# A nanobody against the small subunit of nitrite reductase

The starting design is a nanobody that lays its CDR3 loop along β-strands of its target, the small subunit of a gammaproteobacterial NAD(P)H nitrite reductase. Every structure and binding effect described here is predicted by computation, not measured.

Target: MQRVCELSDLAPNSGVCALINNVQVAIFQLVDSKSQTSVYALSNWDPIGKANVMYRGLIGSISDEPVICSPLYKQHYSLVTGRCFESEEMHLSVYRCVVENQHVFVGLADAATFAA

Starting nanobody: EVQLVESGGGVVQPGGSLRLSCAASGFPIRLYIMYWYRQAAGIERELIASILLDGELKYVDSVKGRFTISRDNSENTMYLQMNSLRAEDTGLYYCASELLGARINSDESNDYWGQGTLVTVSS

Predicted starting complex, target first:
């Protein structure tokens, strides 16, 4: 896990891009209707648009699942799973994210087998 | 109300089989990484199998080829098929779930755990 930013660096319902070990990571802060906050970290690379643009996308919801809409071709990726709603073969990598003491930490390894 | 409930544990002879179930309520398991852990007496809890968000399955070496993790998203239930059971497989088996993002100032936990089901392999 690497410290990436402070929580205050994230605007509500928007994203920023961070460079972590030469990987561009899009980090999103979501505030729901009950004012509860979540943070998600995904690849900034849009595999359909073939560009590092995901942090600029529009945050939304499909069937109560939070999504990010690509700014290039308007396809939707799940912020939770990375799956693309319009193309079963396309996805974004999803990274483990933790917030401790107002600092955002991101782990670049895929989610499988981290020992605590 | 969020809950994970394991079932299917019991007493079995070496070489036997058991199928464990982990029924989830209050959240859709398809959005979570799902895990099976086990804990033998006097030993730390050990991760044994997982289902990743993309459906990839992972196992520790001690259970590879003998145990199969699976899930049924329509039933919101995860399974562990245990074959060729050995005495060292004896212990409490737990299911757990993990959300990769972070919830802040939330009344929901990022991680959920079941209470465990006992598996005893005795000769």
């Amino acid at each position: 896990m690497q410290r990436v930013c402070e929580l205050s660096d994230l605007a509500p319902n928007s994203g920023v891009c961070a460079l972590i070990n030469n990987v561009q990571v899009a980090i999103f802060q979501l505030v729901d209707s009950k004012s509860q906050t979540s943070v998600y970290a995904l690849s900034n690379w849009d595999p359909i648009g073939k560009a590092n643009v995901m942090y600029r996308g529009l945050i939304g919801s499909i069937s109560d699942e939070p999504v990010i809409c690509s700014p290039l071709y308007k396809q939707h990726y799940s912020l939770v799973t990375g799956r693309c709603f319009e193309s079963e073969e396309m996805h974004l990598s999803v990274y483990r994210c933790v917030v401790e003491n107002q600092h955002v930490f991101v782990g670049l390894a895929d989610a499988a087998t981290f020992a605590a | 109300e969020v809950q994970l409930v394991e079932s299917g544990g019991g007493v079995v002879q070496p070489g036997g089989s058991l199928r464990l179930s982990c029924a989830a309520s209050g959240f859709p398991i398809r959005l979570y990484i799902m895990y099976w852990y086990r804990q033998a007496a006097g030993i730390e809890r050990e991760l044994i199998a997982s289902i990743l968000l993309d459906g990839e399955l992972k196992y520790v070496d001690s259970v590879k080829g003998r145990f199969t993790i699976s899930r049924d998203n329509s039933e919101n239930t995860m399974y562990l098929q245990m074959n060729s059971l050995r005495a060292e497989d004896t212990g409490l088996y737990y299911c757990a779930s993990e959300l990769l993002g972070a919830r802040i100032n939330s009344d929901e936990s990022n991680d959920y755990w079941g209470q465990g089901t006992l598996v005893t392999v005795s000769s």

Numbering is sequential along each chain, and residues belong to the nanobody unless marked as the target's. In CDR3, L100, A102 and I104 form backbone hydrogen bonds with target C97, V39 and T37, respectively, while E98 makes a salt bridge with target R96. In CDR1, R30 pairs with target E65 and L31 rests against the same glutamate. L53 of CDR2 leans on target T81.

Each design is made from, and compared with, the best so far, called the baseline.

## I29→F, L31→F, D54→N and D111→E

Together, I29→F, L31→F, D54→N and D111→E are predicted to be neutral. The larger F31 keeps leucine's contact with target E65 and reaches V80, and N54 newly meets target T113 and F114. Positions 29 and 111 stay out of contact. The added packing brings no clear net gain, and the baseline stands.

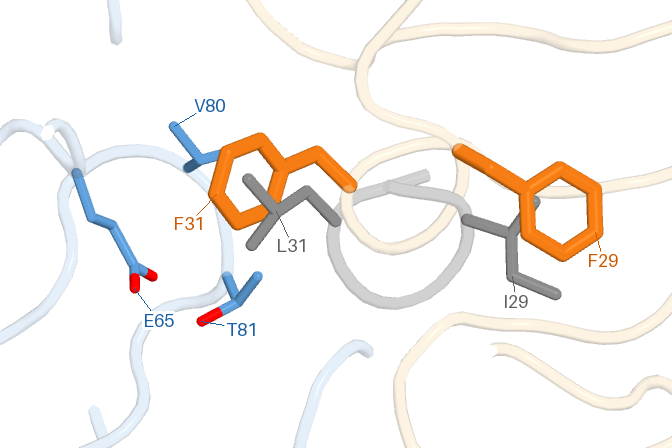
L31→F and I29→F with target E65, V80 and T81; old side chains are gray, new ones orange and target residues blue. Each close-up shows one of several predicted models, with close polar atoms joined by dashes; some don't hold up in repeat predictions, and the text doesn't count them.

## R30→N and Y35→F

With R30→N and Y35→F, the modelled interface deteriorates. Short, neutral asparagine gives up the salt bridge to target E65 and only grazes T81. Without its hydroxyl, residue 35 loses its light touch on target R96 and A111. Either loss could be responsible.

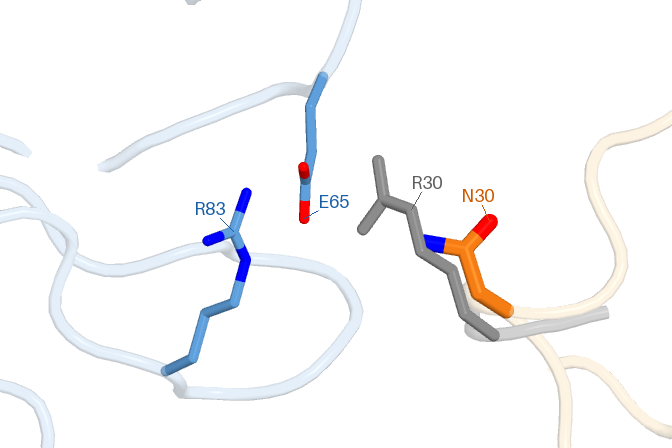
R30→N with target E65 and R83.

## Y35→F and S106→E

Pairing Y35→F with S106→E is computed to be unfavorable. F35 again loses touch with target R96 and A111, and residue 106 leaves target Q36, although N105 gains hydrogen bonds to the target backbone at S35 and T37. The repetition suggests that the tyrosine hydroxyl is useful, but neither design isolates it.

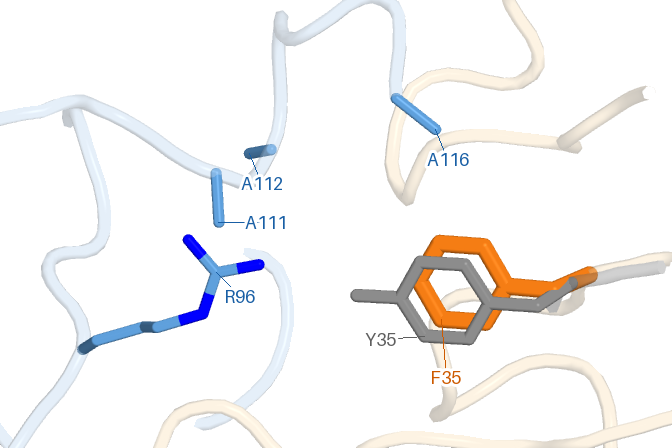
Y35→F with target R96, A111, A112 and A116.

## L100→Y and S106→L

L100→Y and S106→L are predicted to destabilize the complex greatly. In the baseline, L100 nestles against target V94 and R96, whereas S106 merely brushes target Q36. The mutant cannot be placed reliably, so its contacts are unknown. A rigid aromatic ring may fit poorly where leucine sits.

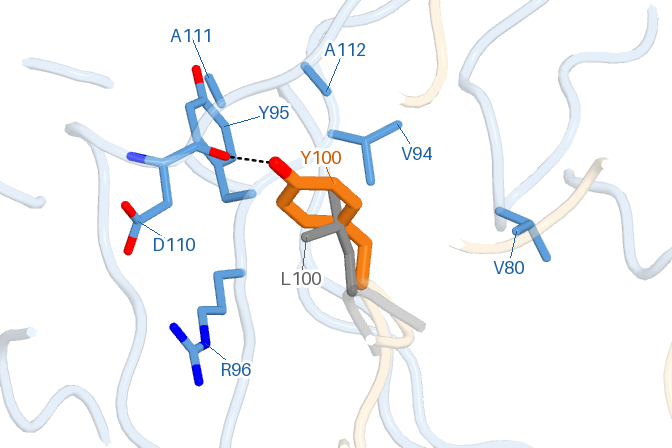
L100→Y with target V94, Y95, R96 and their neighbors.

## A102→G and I104→V

The mutations A102→G and I104→V are predicted to be harmful. G102 still bonds to the backbone of target V39 and adds a bond to C97, but lacks the methyl group that meets target V98. V104 retains isoleucine's partners, target L7, T37 and V99. The nanobody shifts, perhaps because smaller side chains seat the loop less firmly.

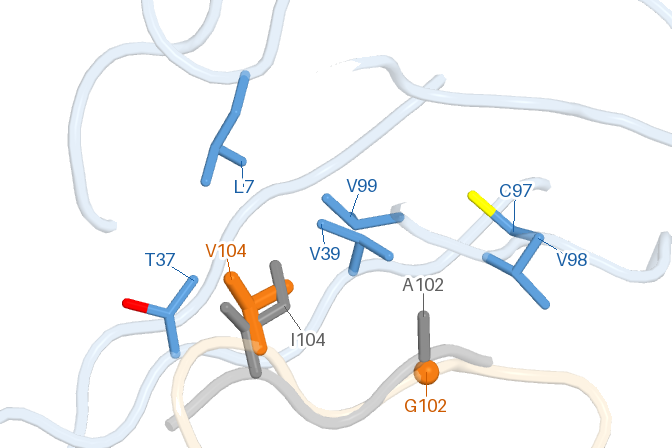
A102→G and I104→V with target L7, T37, V39 and C97 to V99.

## G101→D and R103→H

The design with G101→D and R103→H is computed to be strongly unfavorable. G101 originally skims target V39, Y40 and C97, and R103 skims target T37 and S38. No dependable arrangement emerges for the mutant. Placing a carboxylate against a largely nonpolar patch could be costly, though the histidine may contribute.

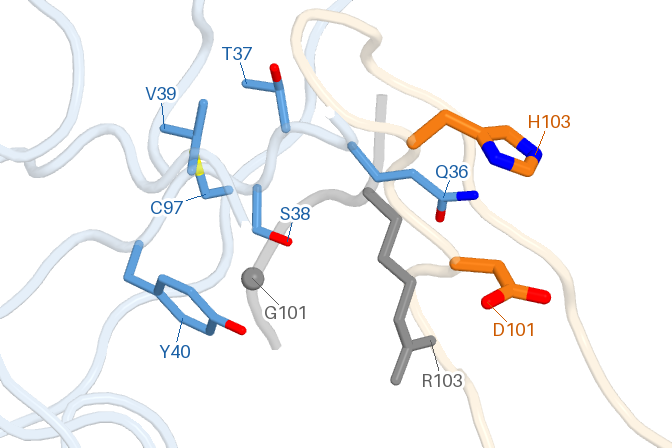
G101→D and R103→H, overlaid on the baseline's pose, with target Q36 to Y40 and C97.

## L100→D and D107→P

The modelled interface deteriorates sharply with L100→D and D107→P, and the nanobody's placement becomes uncertain. Aspartate is presumably a poor substitute for leucine against target V94 and the hydrocarbon stem of R96, despite the arginine's opposite charge. D107 has no lasting contact to lose, but proline could distort the loop.

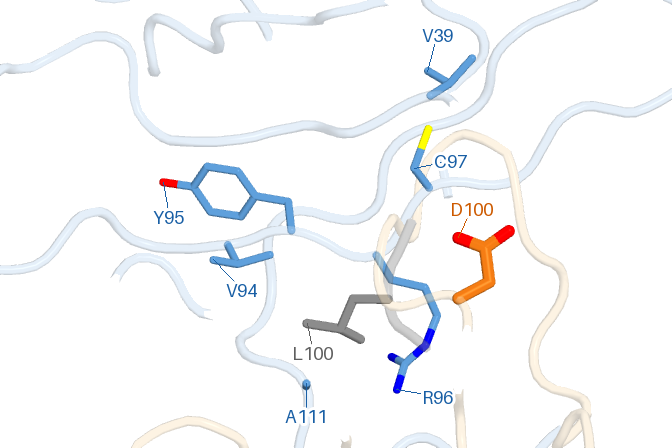
L100→D, overlaid on the baseline's pose, with target V39, V94 to C97 and A111.

## G101→A and D107→T

G101→A and D107→T are predicted to stabilize the complex. Where glycine makes only glancing contact, alanine sets a methyl group against target Y40. L53 also gains contact with target V94, and A102 with target C97. Residue 107 remains off the interface, so filling a small gap at 101 is the likelier explanation, though unproven. Both mutations enter the baseline.

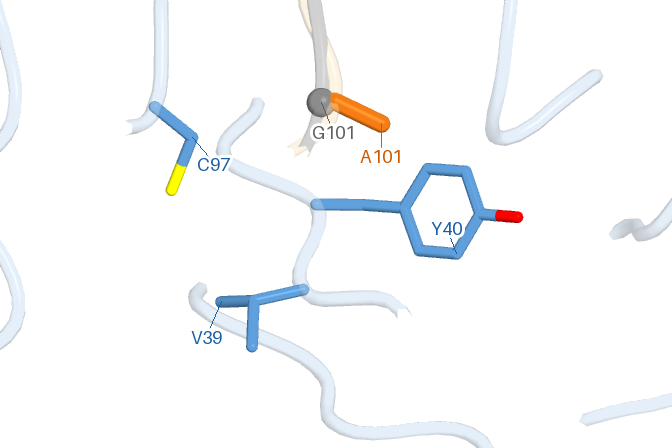
G101→A with target V39, Y40 and C97.

## L52→Y and I104→W

Combining L52→Y with I104→W is predicted to be very harmful. Y52 trades leucine's packing against target A111 for a faint contact with A112. W104 keeps its backbone bond to target T37, but its packing moves from that residue to Q102. The nanobody shifts, and I33, L53 and L100 all lose contacts, suggesting that the added bulk displaces it.

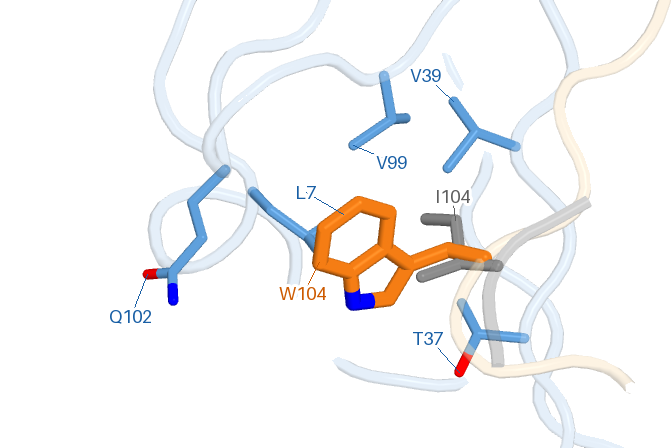
I104→W with target L7, T37, V39, V99 and Q102.

## R30→K and N105→L

R30→K with N105→L is computed to be unfavorable. Lysine keeps the positive charge, yet loses the salt bridge to target E65 and only brushes T81. Residue 105, lightly touching target S35 and Q36 before, retains just Q36. Arginine's longer reach and forked end may suit the glutamate better than charge alone does.

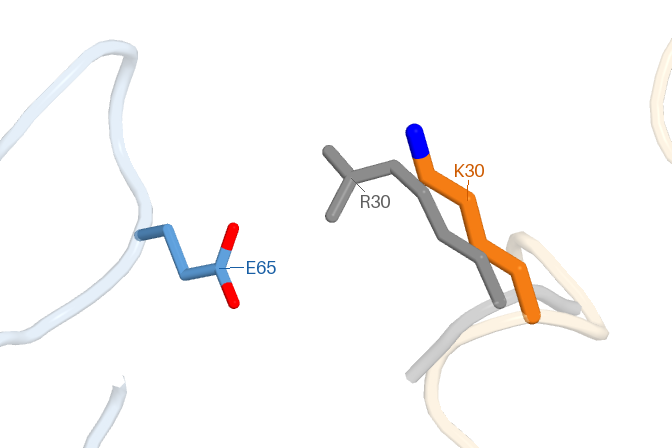
R30→K with target E65.

## L31→Y and S109→P

With L31→Y and S109→P, the modelled interface improves, and both are carried forward. Y31 lies against target E65 and V80, just as leucine does in the baseline, and residue 109 has no steady partner either way. The contacts therefore leave the gain unexplained. A broader ring may cover the patch better, or proline may stiffen CDR3.

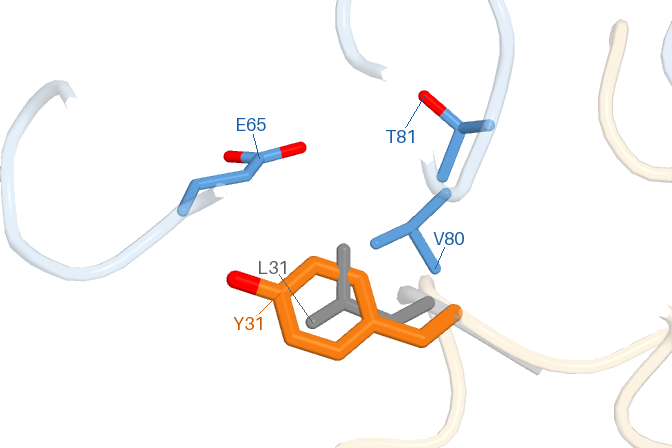
L31→Y with target E65, V80 and T81.

## I33→V, L57→T, A101→P and D111→F

The combination of I33→V, L57→T, A101→P and D111→F is predicted to destabilize the complex severely. In the baseline, I33 contacts target A111 and A101 contacts target Y40, while L57 and D111 have no steady partners. The mutant yields no trustworthy pose. Proline amid the hydrogen-bonded stretch of CDR3 is one suspect.

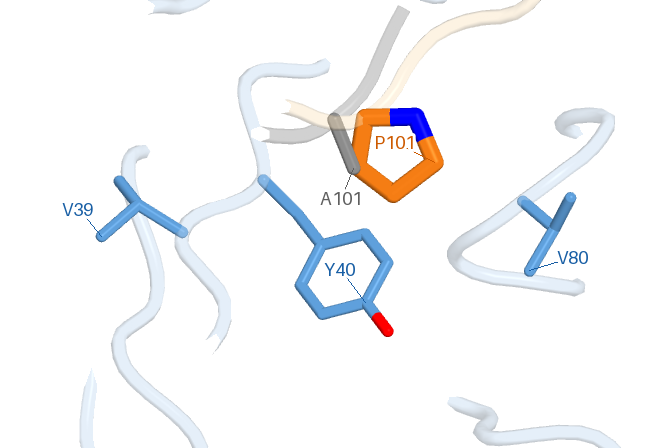
A101→P with target V39, Y40 and V80.

## A101→P and D111→F

By themselves, A101→P and D111→F are predicted to be harmful, though less so. P101 preserves the contact with target Y40, F111 makes none, and D54 gains a hydrogen bond to target H91. None of this accounts for the decline, which may reflect proline's restricted backbone. The comparison implies that I33→V and L57→T together add to the damage in this setting.

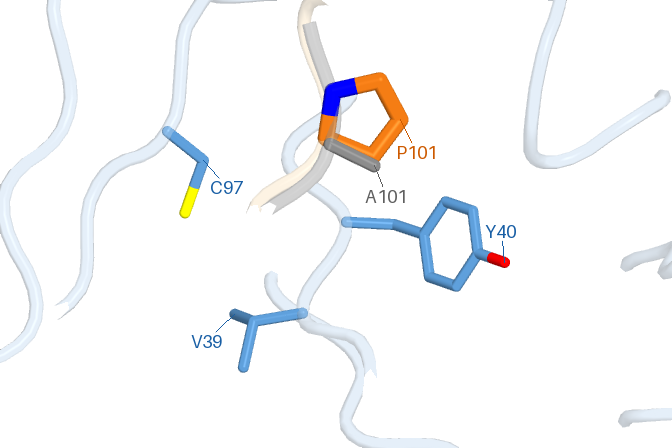
A101→P with target V39, Y40 and C97.

## L100→W and I104→Y

L100→W and I104→Y are computed to be highly unfavorable. W100 keeps leucine's contacts with target V94 to C97 and extends to D110 and A111. Y104 loses target V39 but hydrogen-bonds to Q102. Elsewhere, L53 parts from target T81, and K58 loses its salt bridge with target D110. The large rings seem to gain local contacts at the expense of the wider fit.

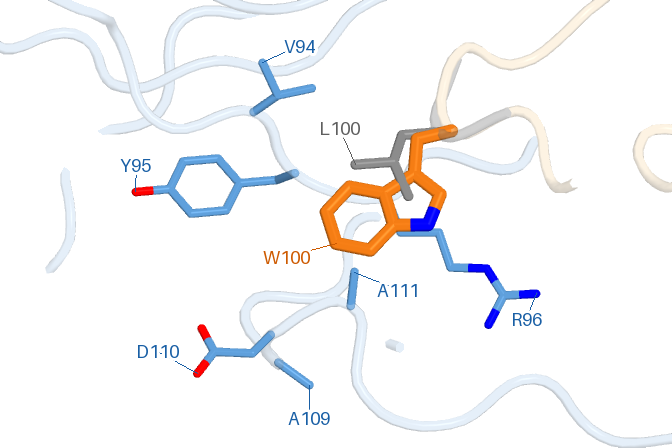
L100→W with target V94 to R96 and A109 to A111.

## G55→N and D111→F

The pair G55→N and D111→F is predicted to be helpful and joins the baseline. Neither position holds a steady target contact before or after, and the salt bridge from K58 to target D110 disappears, so the contacts offer no explanation. The result does point toward A101→P as the liability in the earlier pairing with D111→F.

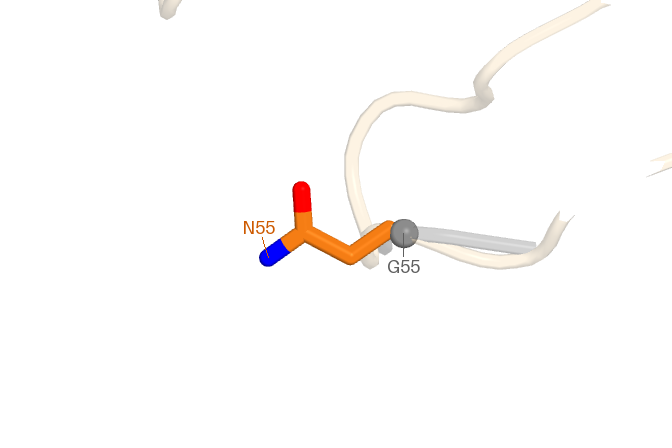
G55→N, with no target residue near enough to draw.

## P28→I, I29→F, I33→V and L57→T

P28→I, I29→F, I33→V and L57→T are together computed to be favorable, and all are kept. None of these positions steadily touches the target in either the baseline or the mutant. Elsewhere, R30 and K58 regain lapsed salt bridges to target E65 and D110, while K58 and V60 leave target F114. An indirect adjustment of CDR1 and CDR2 is plausible. The effect of I33→V and L57→T appears to depend on the mutations accompanying them.

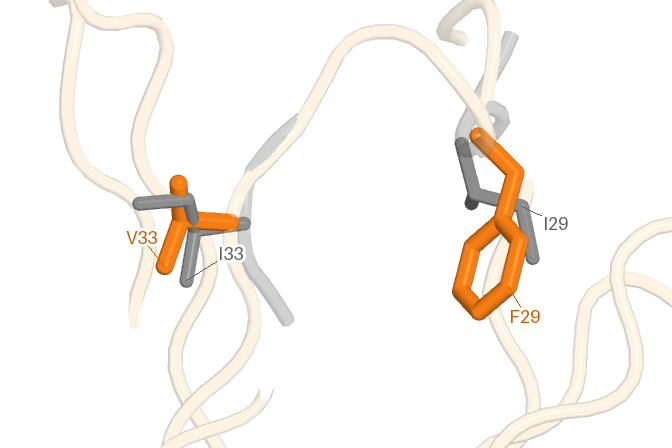
I33→V and I29→F, with no target residue near enough to draw.

## The resulting design

This last design is the best overall, with a modelled interface much improved over the start. It carries P28→I, I29→F, L31→Y, I33→V, G55→N, L57→T, G101→A, D107→T, S109→P and D111→F.

Final nanobody: EVQLVESGGGVVQPGGSLRLSCAASGFIFRYYVMYWYRQAAGIERELIASILLDNETKYVDSVKGRFTISRDNSENTMYLQMNSLRAEDTGLYYCASELLAARINSTEPNFYWGQGTLVTVSS

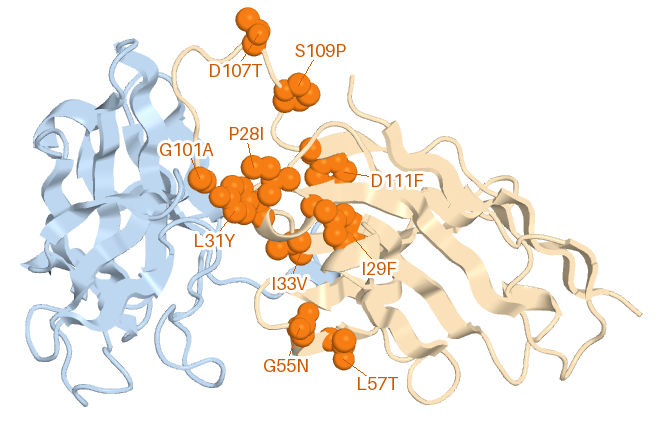
The final complex, with the target pale blue, the nanobody pale orange and the mutated side chains as orange spheres.

## What this target wants from a binder

The predictions favor a CDR3 whose backbone pairs with target T37, V39 and C97 and whose side chains are nonpolar and modest in size. Leucine at 100 covers target V94 to R96, alanines at 101 and 102 meet target Y40 and V98, and isoleucine at 104 lies against target T37 and V99.

Around this core, they favor complementary charges: R30 for target E65, E98 for target R96 and, less consistently, K58 for target D110. Y31 and L53 cover the patch around target T81, and Y35 hydrogen-bonds to target R96. Framework residues Y37, L47 and W113 hold the target's C-terminal end.

The predictions disfavor designs with aromatic rings at 100 or 104, aspartate at 100 or 101, proline at 101, joint trimming of 102 and 104, or replacement of R30 or Y35. Because the mutations come in groups, each preference is an inference. Added contacts alone are a poor guide, since the modelled interface can deteriorate as one side chain gains partners and improve through residues that make no steady contact at all.